# Side-chain replacements in an antibody against a Nocardia NTF2 family protein

The starting design was an antibody Fv that sat across loops and neighboring strands and helices of a nuclear transport factor 2 family protein from Nocardia.

Target sequence: MDQTVTAILGAIEADDWTTFAKLVHPYVHWSESGHITRGRTRVMAMLAGRPHNGDSTPPARAYELRDGQVYRWTS

Starting design: VH: EVQLVQSGAEVKKPGASVKVSCKASGYTFTVYSIHWVRQAPGQGLEWIGGIFPRNGNTIYRRKFQGRVTMTADTSTSTVYMELSSLRSEDTAVYYCARRDLSPFDYWGQGTLVTVSS VL: DVQVTQSPSSLSASVGDRVTITCRSSQSLYYGDDINLLSWYLHKPGKAPQLLIYEASTRASGVPDRFSGSGSGTDFTLTISSLQPEDFATYYCMQDYDDPRTFGQGTKVEIK

In silico complex, binder last:
């Protein structure tokens, strides 16, 4: 698995939003199964509020960088 | 508190290279991208490109592709911009500026690069 | 590339005047959630540019409230409600929507 994807999934799993913010662009477009969440703050809130029902965050199928941070995440 | 301090003025001949430094302080260097913007005499502002210090990822404006190289040294919190094959039209003040949510919220003082025969 | 064009290129004004500067983009700068990726800078000779407005309408920290930004999509305005002596400068808009980042050509505000 791609190092960037692994690092982001690891940060999510650890509730490490400081590391997440280092990896993810403030104007990220975060798409999961066609549902788009825009903005790093909203993505972090969505991910942090996700119910702990056994589902993990799916790895991206594709991503795009801008300014060295993930700008588009598609899973 | 947040400061970007650039290296001093340079005078170069056509065909030479110049390397301008931008030393950052007062914030966590690895979480902001650093961008370079120049202003030639009597002209407006022109974006050159940017670097993200944590991973060294760069983007360059197409007209500078092949002539510009940006690097970061995280141990000294310093970004460098090197411009090669200098021409007279590269005479400008070169600024570094940092970016996160607030684009280009802090700028260096500028570095005059003069290219003359 | 996304082009941004300012109007006017220059203007003369007196202290206390209301000044408006426009910026027009060749493509929409609308990001979503009422956010447009357009910023405004003030630049004086011999000094670094200063961020005034980002996201089209958000004042940067420490910027006086006489500066305001408005607009959406392709058309944006910077307004100085009552011009002060320190406001005589060149103003630039910049689009941050796509790379390369591009600036308007600048608007020089001169004392009348």
């Amino acid at each position: 698995m791609d190092q960037t994807v692994t690092a982001i999934l690891g940060a999510i799993e650890a509730d490490d939003w400081t590391t997440f913010a280092k990896l993810v662009h403030p104007y990220v477009h975060w798409s999961e199964s066609g549902h788009i969440t825009r903005g790093r703050t909203r993505v972090m809130a969505m991910l942090a509020g996700r119910p702990h029902n056994g589902d993990s965050t799916p790895p991206a199928r594709a991503y795009e960088l801008r300014d060295g941070q993930v700008y588009r995440w598609t899973s | 508190e947040v400061q970007l301090v650039q290296s001093g003025a340079e005078v170069k001949k056509p065909g030479a290279s110049v390397k301008v430094s931008c030393k950052a302080s007062g914030y966590t260097f690895t979480v902001y991208s650093i961008h370079w913007v120049r202003q030639a005499p009597g002209q407006g502002l022109e974006w050159i490109g940017g670097i993200f210090p944590r991973n060294g990822n760069t983007i360059y404006r197409r007209k500078f592709q092949g002539r510009v190289t940006m690097t970061a040294d995280t141990s000294t919190s310093t970004v460098y911009m090197e411009l090669s094959s200098l021409r007279s039209e590269d005479t400008a003040v070169y600024y570094c500026a940092r970016r996160d949510l607030s684009p280009f919220d802090y700028w260096g003082q500028g570095t005059l690069v003069t290219v003359s025969s | 590339d996304v082009q941004v064009t300012q109007s006017p290129s220059s203007l003369s004004a007196s202290v206390g005047d209301r000044v408006t500067i426009t910026c027009r983009s060749s493509q929409s700068l609308y990001y979503g959630d009422d956010i447009n990726l357009l910023s405004w800078y003030l630049h004086k000779p011999g000094k670094a540019p200063q961020l005034l407005i980002y996201e089209a309408s958000t004042r940067a920290s420490g910027v006086p409230d006489r500066f305001s930004g408005s607009g959406s999509g392709t058309d944006f305005t910077l307004t100085i409600s009552s011009l002060q002596p320190e406001d005589f400068a060149t103003y630039y808009c910049m689009q941050d929507y796509d790379d390369p980042r591009t600036f308007g050509q600048g608007t020089k505000v001169e004392i009348k």

Antibody residues carry HC (heavy chain) or LC (light chain), and all others are the target's. Numbering is sequential along each chain. Every structure, gain, loss and tie described here was computed rather than measured.

In the starting model, LC Tyr31, LC Leu37, LC Glu55 and HC Leu101 surrounded target Tyr27. A charged network formed around a second site, where LC Asp96 and LC Asp99 paired with target Arg66, and HC Arg99 and LC Arg101 with target Asp67. HC Phe52, HC Asn55 and HC Asn57 gathered at the adjacent Gly68. Elsewhere, HC Val31 met Lys22 and LC Asp33 paired with Arg42.

## LC D96I

LC Asp96, in CDR-L3, held target Arg66 through a salt bridge and a backbone hydrogen bond. With isoleucine there, the mutant underperformed the starting design in silico. No reliable pose emerged, but losing a negative charge beside the arginine was a plausible cause.

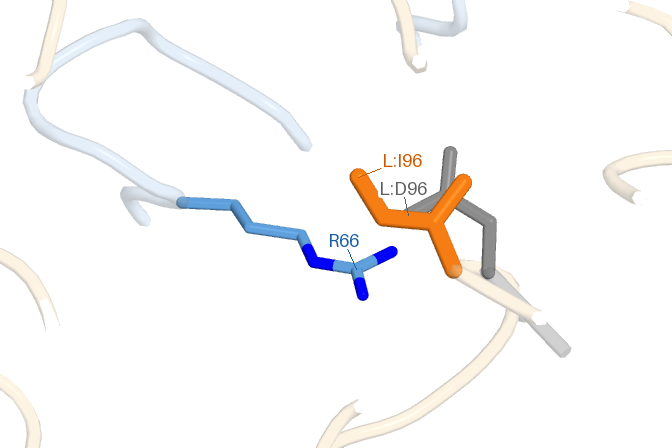
LC D96I beside target Arg66, with the old side chain in gray, the new one in orange and the target in blue. Each close-up shows one of several predicted models, with close polar atoms joined by dashes; the text goes by what most predictions agree on, which may be fewer bonds.

## HC R54L

HC Arg54, in CDR-H2, only grazed target Lys22 and Leu23. The leucine mutant outperformed the starting design and became the parent sequence. HC Leu54 made just a glancing contact with Leu23, so the benefit may have come from removing a positive charge near Lys22.

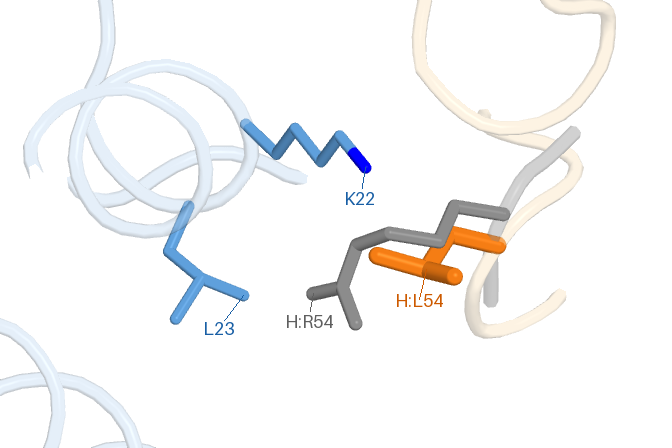
HC R54L near target Lys22 and Leu23.

## LC D99P

Proline replaced LC Asp99, another CDR-L3 salt-bridge partner of target Arg66. This mutant underperformed the parent sequence by a wide margin and could not be placed with confidence. Proline removed the charge and may also have distorted the loop by restricting its backbone.

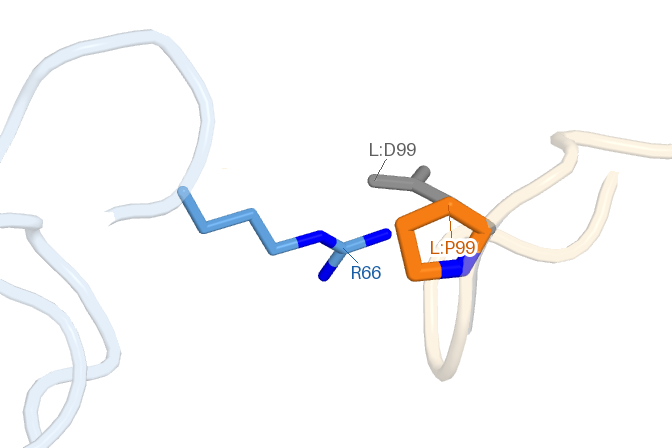
LC D99P laid onto the parent pose, with target Arg66.

## HC S33H

HC Ser33, in CDR-H1, lay just within reach of target Asp67. Replacing it with histidine gave a mutant that heavily underperformed. Its pose was too uncertain to interpret, although a ring may simply have been too bulky for the space serine occupied.

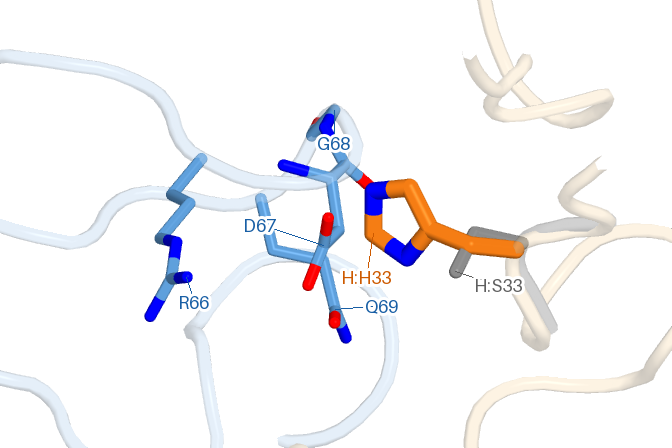
HC S33H overlaid on the parent pose, with target Arg66 through Gln69.

## LC R101Y

LC Arg101, in CDR-L3, formed a salt bridge with target Asp67 while sitting close to the like-charged Arg66. The tyrosine mutant fell far below the parent sequence in silico and had no dependable pose. Pairing with Asp67 was probably worth more than any relief from repulsion.

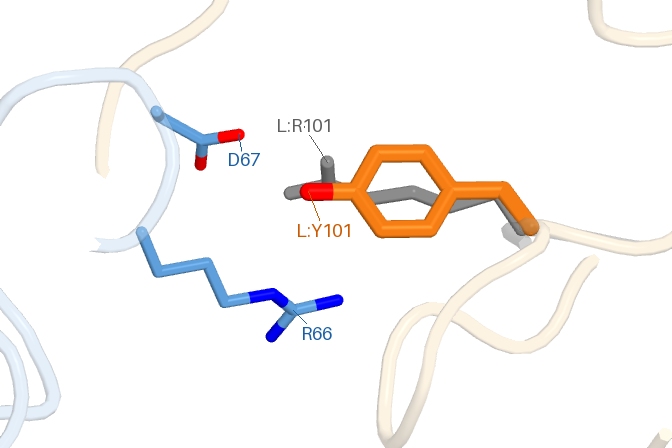
LC R101Y superimposed on the parent pose, beside target Arg66 and Asp67.

## LC L37V

In CDR-L1, LC Leu37 rested against target Tyr27. Shortening it to valine produced a mutant that underperformed. Valine still touched the ring, but HC Leu101 lost its backbone hydrogen bond to Tyr27, suggesting that the longer side chain helped position the tyrosine for its other partners.

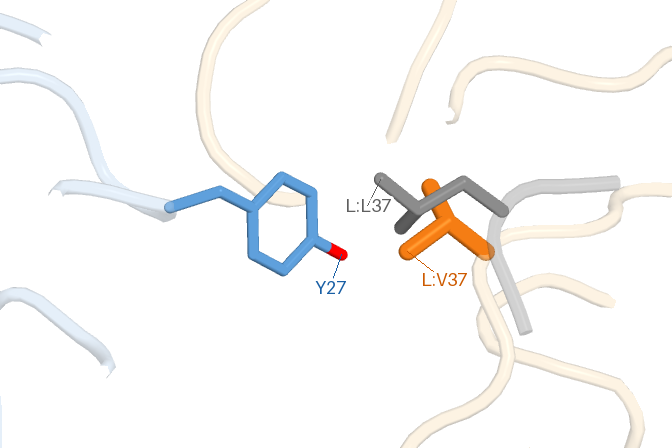
LC L37V against target Tyr27.

## HC V31A

Alanine replaced HC Val31, a CDR-H1 residue lying against target Lys22. The mutant outperformed the parent sequence and took its place. Alanine kept the Lys22 contact, while LC Asp96 lost its salt bridge to Arg66, so the contacts did not explain the gain.

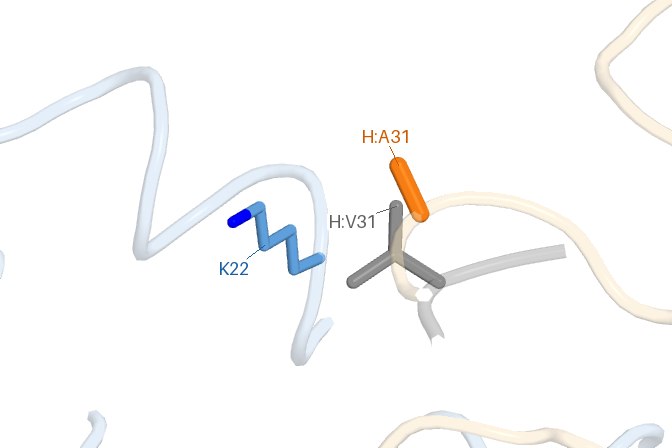
HC V31A next to target Lys22.

## HC L54F

HC Leu54, which brushed target Lys22 and Leu23, was enlarged to phenylalanine. The result was a tie in silico, and leucine stayed. The ring packed against both residues and HC Thr30 gained a hydrogen bond to Lys22, but HC Ala31 lost its contact there. These changes may have offset one another.

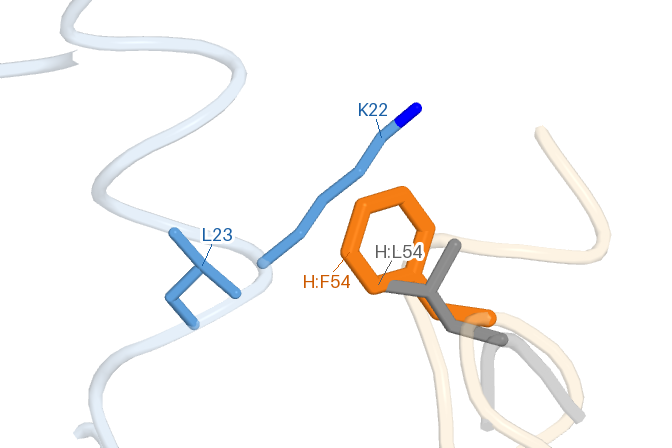
HC L54F with target Lys22 and Leu23.

## HC L54D + HC R99M + LC D33W

These replacements altered HC Leu54 near target Lys22 and Leu23, along with the salt bridges from HC Arg99 in CDR-H3 to Asp67 and from LC Asp33 in CDR-L1 to Arg42. The mutant greatly underperformed, with no trustworthy pose. Giving up both charge pairs was a possible cause, though no single replacement could be blamed.

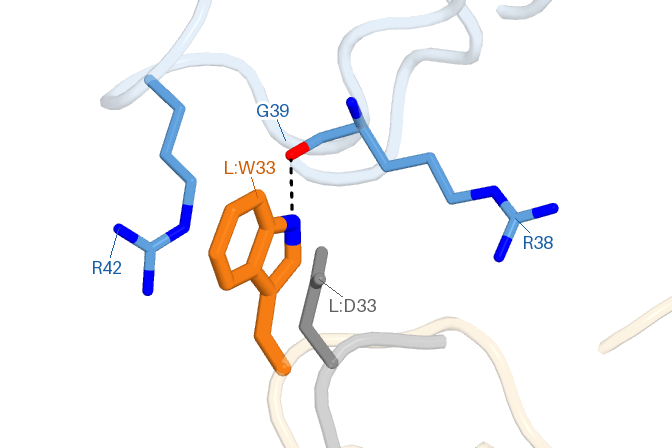
LC D33W with target Arg38, Gly39 and Arg42.

## HC S33F + LC D33G + LC L37A

In the parent sequence, HC Ser33 skimmed target Asp67, LC Asp33 paired with Arg42, and LC Leu37 leaned on Tyr27. Replacing all three left the mutant far behind in silico.

The antibody shifted on the target. HC Phe33 packed against Asp67 and Gly68, LC Gly33 scarcely reached Arg38 and Arg42, and LC Ala37 still touched Tyr27. New hydrogen bonds joined HC His35 to Asp67 and HC Arg99 to Gln69, but HC Asn55 lost its bond to Gly68, HC Phe52 left Gln69, and HC Ala31 left Lys22. Adding bulk on one side while trimming the other may have unsettled the fit.

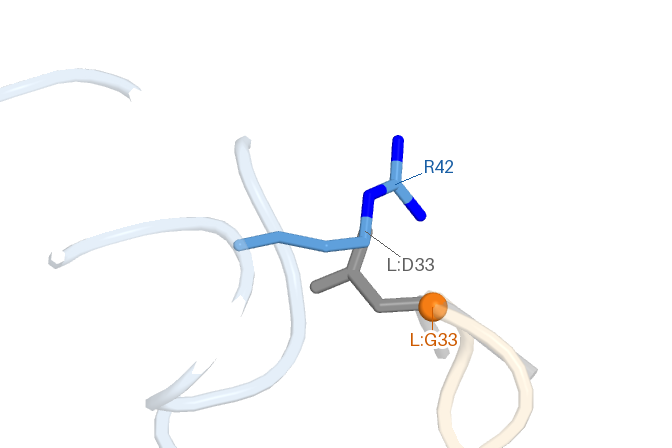
LC D33G near target Arg42, with the parent antibody laid onto the mutant's pose.

## LC R101L

Leucine was tried in place of LC Arg101, the partner of target Asp67 that lay near Arg66. The mutant underperformed sharply and yielded no convincing pose. Like tyrosine, leucine could not supply a salt bridge, which again pointed to a need for positive charge here.

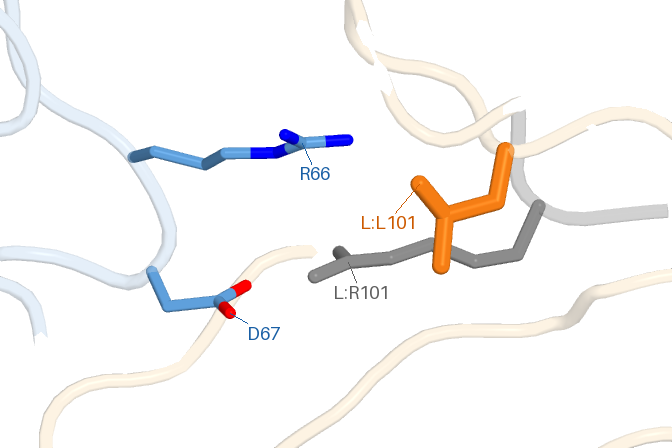
LC R101L beside target Arg66 and Asp67.

## HC R99Y + LC G32W + LC L37I

HC Arg99 paired with target Asp67, LC Gly32 in CDR-L1 hardly reached Arg38, and LC Leu37 lay against Tyr27. The mutant carrying all three replacements outperformed in silico and became the parent sequence.

HC Tyr99 packed against His25 and Asp67, LC Trp32 lay across Arg38 and Arg42, and LC Ile37 maintained the Tyr27 contact. LC Tyr31 added packing with Gly39 and LC Asp96 regained its salt bridge to Arg66, while LC Asp33 lost its bridge to Arg42. Aromatic rings pack well with the flat groups of arginine and histidine, so the added surface may have outweighed the lost charge pairs. The credit belonged to the combination, since none of its replacements was tested alone.

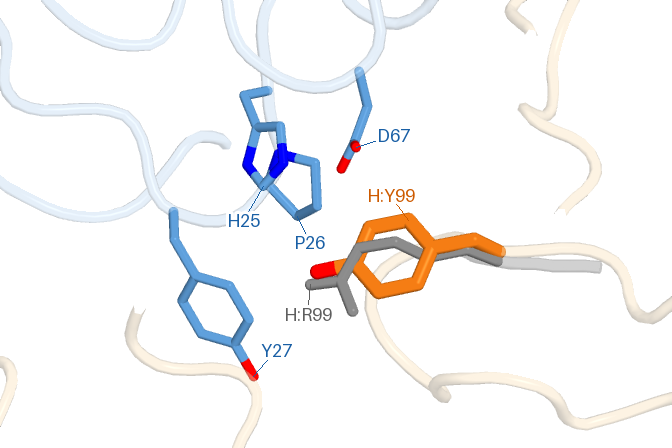
HC R99Y among target His25, Pro26, Tyr27 and Asp67.

## HC L101M

HC Leu101, in CDR-H3, covered target Pro26 and Tyr27. The methionine mutant performed on a par with the parent sequence and was not carried forward. It retained only the Pro26 contact, hinting that packing against Tyr27 from this position was dispensable.

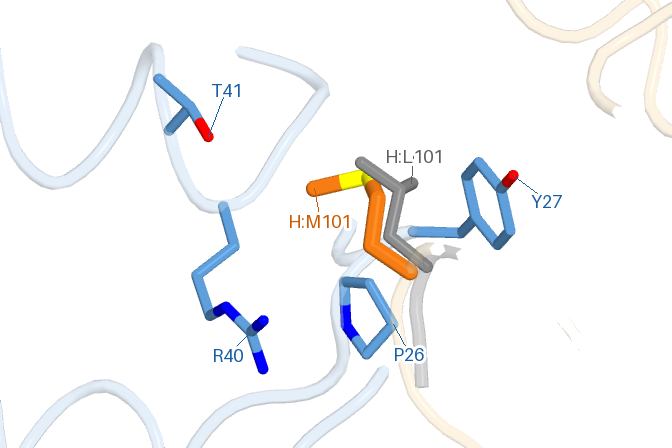
HC L101M with target Pro26, Tyr27, Arg40 and Thr41.

## LC Y31L

LC Tyr31, in CDR-L1, hydrogen-bonded to the backbone of target Tyr27, Val28 and Gly39 and packed against Tyr27, His29, Arg38 and Gly39. With leucine instead, the mutant underperformed. Of those contacts, only the Tyr27 packing survived. LC Trp32 left Arg42 for Tyr27, His29 and Gly39, and HC Tyr99 lost His25. The tryptophan apparently filled some of the vacated space without making up for the hydrogen bonds.

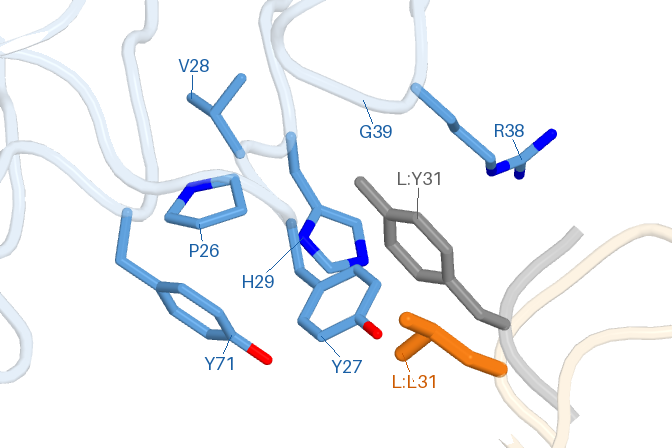
LC Y31L amid target Tyr27, Val28, His29, Arg38 and Gly39.

## HC F52Y

This replacement added a hydroxyl to HC Phe52, the CDR-H2 ring lying along target Asp67, Gly68 and Gln69. Computed performance was essentially unchanged, and phenylalanine stayed. Tyrosine preserved the packing and also reached Lys22, hydrogen-bonding to its backbone. That bond may only have repaid the cost of taking the hydroxyl out of water.

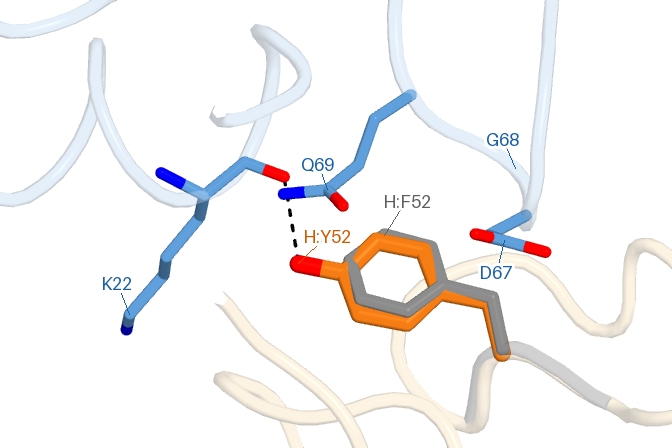
HC F52Y with target Lys22, Asp67, Gly68 and Gln69.

## HC L101Q

Polar glutamine replaced HC Leu101 over target Pro26 and Tyr27. The mutant roughly matched the parent sequence, which was retained. Like methionine, glutamine packed against Pro26 alone, so this position seemed not to require a strongly hydrophobic side chain.

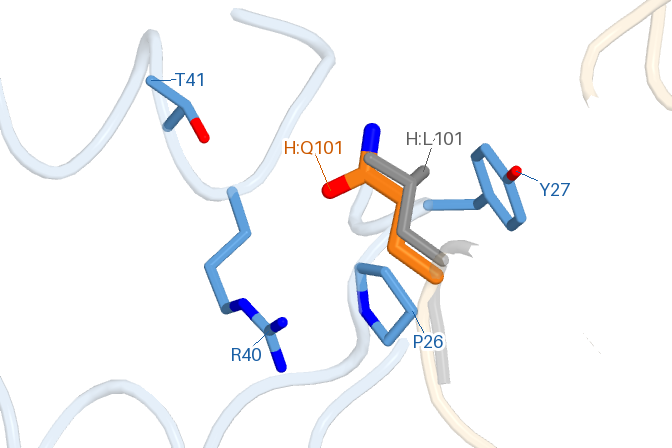
HC L101Q near target Pro26, Tyr27, Arg40 and Thr41.

## HC F52Y + HC L54N + LC I37T

HC Phe52 lay along target Asp67 through Gln69, HC Leu54 lightly touched Lys22 and Leu23, and LC Ile37 supported Tyr27. The combined mutant underperformed by a large margin.

HC Tyr52 again bonded to the Lys22 backbone but left Asp67, HC Asn54 grazed Lys22, and LC Thr37 stayed against Tyr27. HC Leu101 lost Pro26, and LC Tyr31 lost His29 and Arg38. Because HC F52Y alone had been neutral, the small polar residues at HC 54 and LC 37 were the likelier causes, separately or in combination with it.

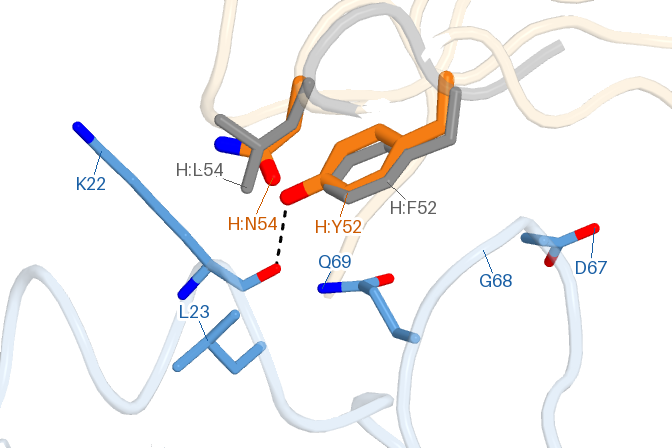
HC F52Y + HC L54N with target Lys22, Leu23 and Asp67 through Gln69.

## HC F52N + LC D99Q + LC R101K

HC Phe52 covered target Asp67 through Gln69. LC Asp99 paired with Arg66 and LC Arg101 with Asp67, each also lying near the target residue of like charge. In silico, the mutant greatly underperformed the parent sequence.

HC Asn52 bonded to the backbone of Lys22 and Gly68, but HC Asn55 and HC Asn57 lost their Gly68 bonds. LC Gln99 touched Arg66 and hydrogen-bonded to Asp67, while LC Lys101 preserved the Asp67 salt bridge. New packing by HC His35 and HC Leu54 apparently could not offset the loss of the ring, the Arg66 charge pair and the original hydrogen bonds.

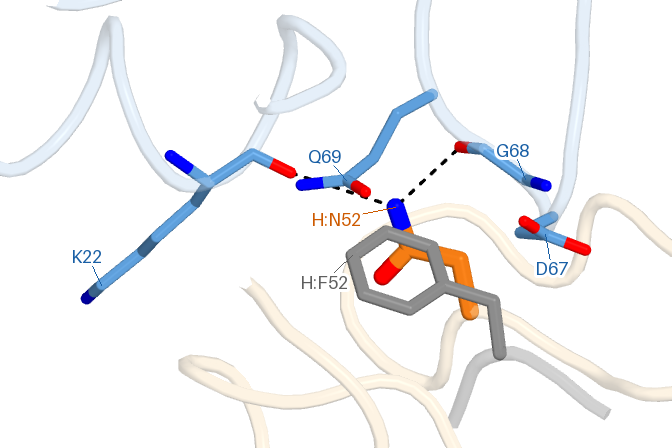
HC F52N beside target Lys22, Asp67, Gly68 and Gln69.

## The best design in the series

The top-ranked design carried HC V31A + HC R54L + HC R99Y + LC G32W + LC L37I. It far outperformed the starting design in silico, and its confidently predicted interface also included a salt bridge from HC Asp100 to target Arg40.

Final design: VH: EVQLVQSGAEVKKPGASVKVSCKASGYTFTAYSIHWVRQAPGQGLEWIGGIFPLNGNTIYRRKFQGRVTMTADTSTSTVYMELSSLRSEDTAVYYCARYDLSPFDYWGQGTLVTVSS VL: DVQVTQSPSSLSASVGDRVTITCRSSQSLYYWDDINILSWYLHKPGKAPQLLIYEASTRASGVPDRFSGSGSGTDFTLTISSLQPEDFATYYCMQDYDDPRTFGQGTKVEIK

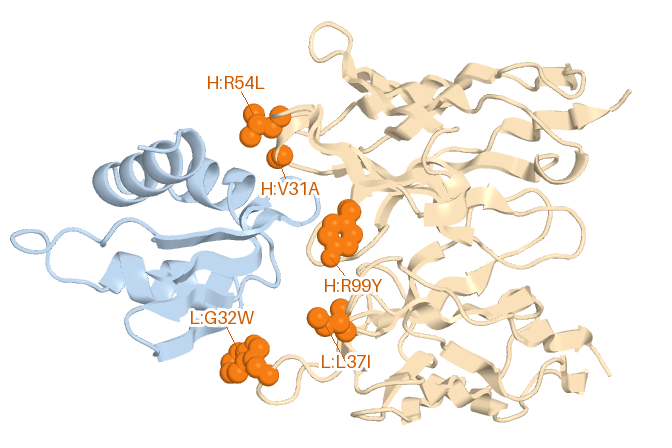
The whole final complex, with the target in pale blue, the antibody in pale orange and side chains that differ from the start as orange spheres.

## What this target wants from a binder

At target Arg66 and Asp67, the predictions favored complementary charges: aspartates at LC 96 and LC 99, and arginine at LC 101. Beside them, the best design held Gly68 with an aromatic ring at HC 52 and asparagines at HC 55 and HC 57.

Around target Tyr27, they favored tyrosine at LC 31 for its hydrogen bonds to the backbone, and leucine or isoleucine at LC 37, alongside LC Glu55, which was never varied. Aromatics at HC 99 and LC 32, facing His25 and the Arg38 and Arg42 pair, were favored as a set with LC Ile37. Near Lys22, the preference was for alanine at HC 31 and a hydrophobic residue at HC 54. HC 101 was more forgiving, accepting leucine, methionine or glutamine.

The predictions argued against removing the CDR-L3 charges that met the target, giving up LC Tyr31, shrinking LC 37, or putting a bulky ring in place of HC Ser33.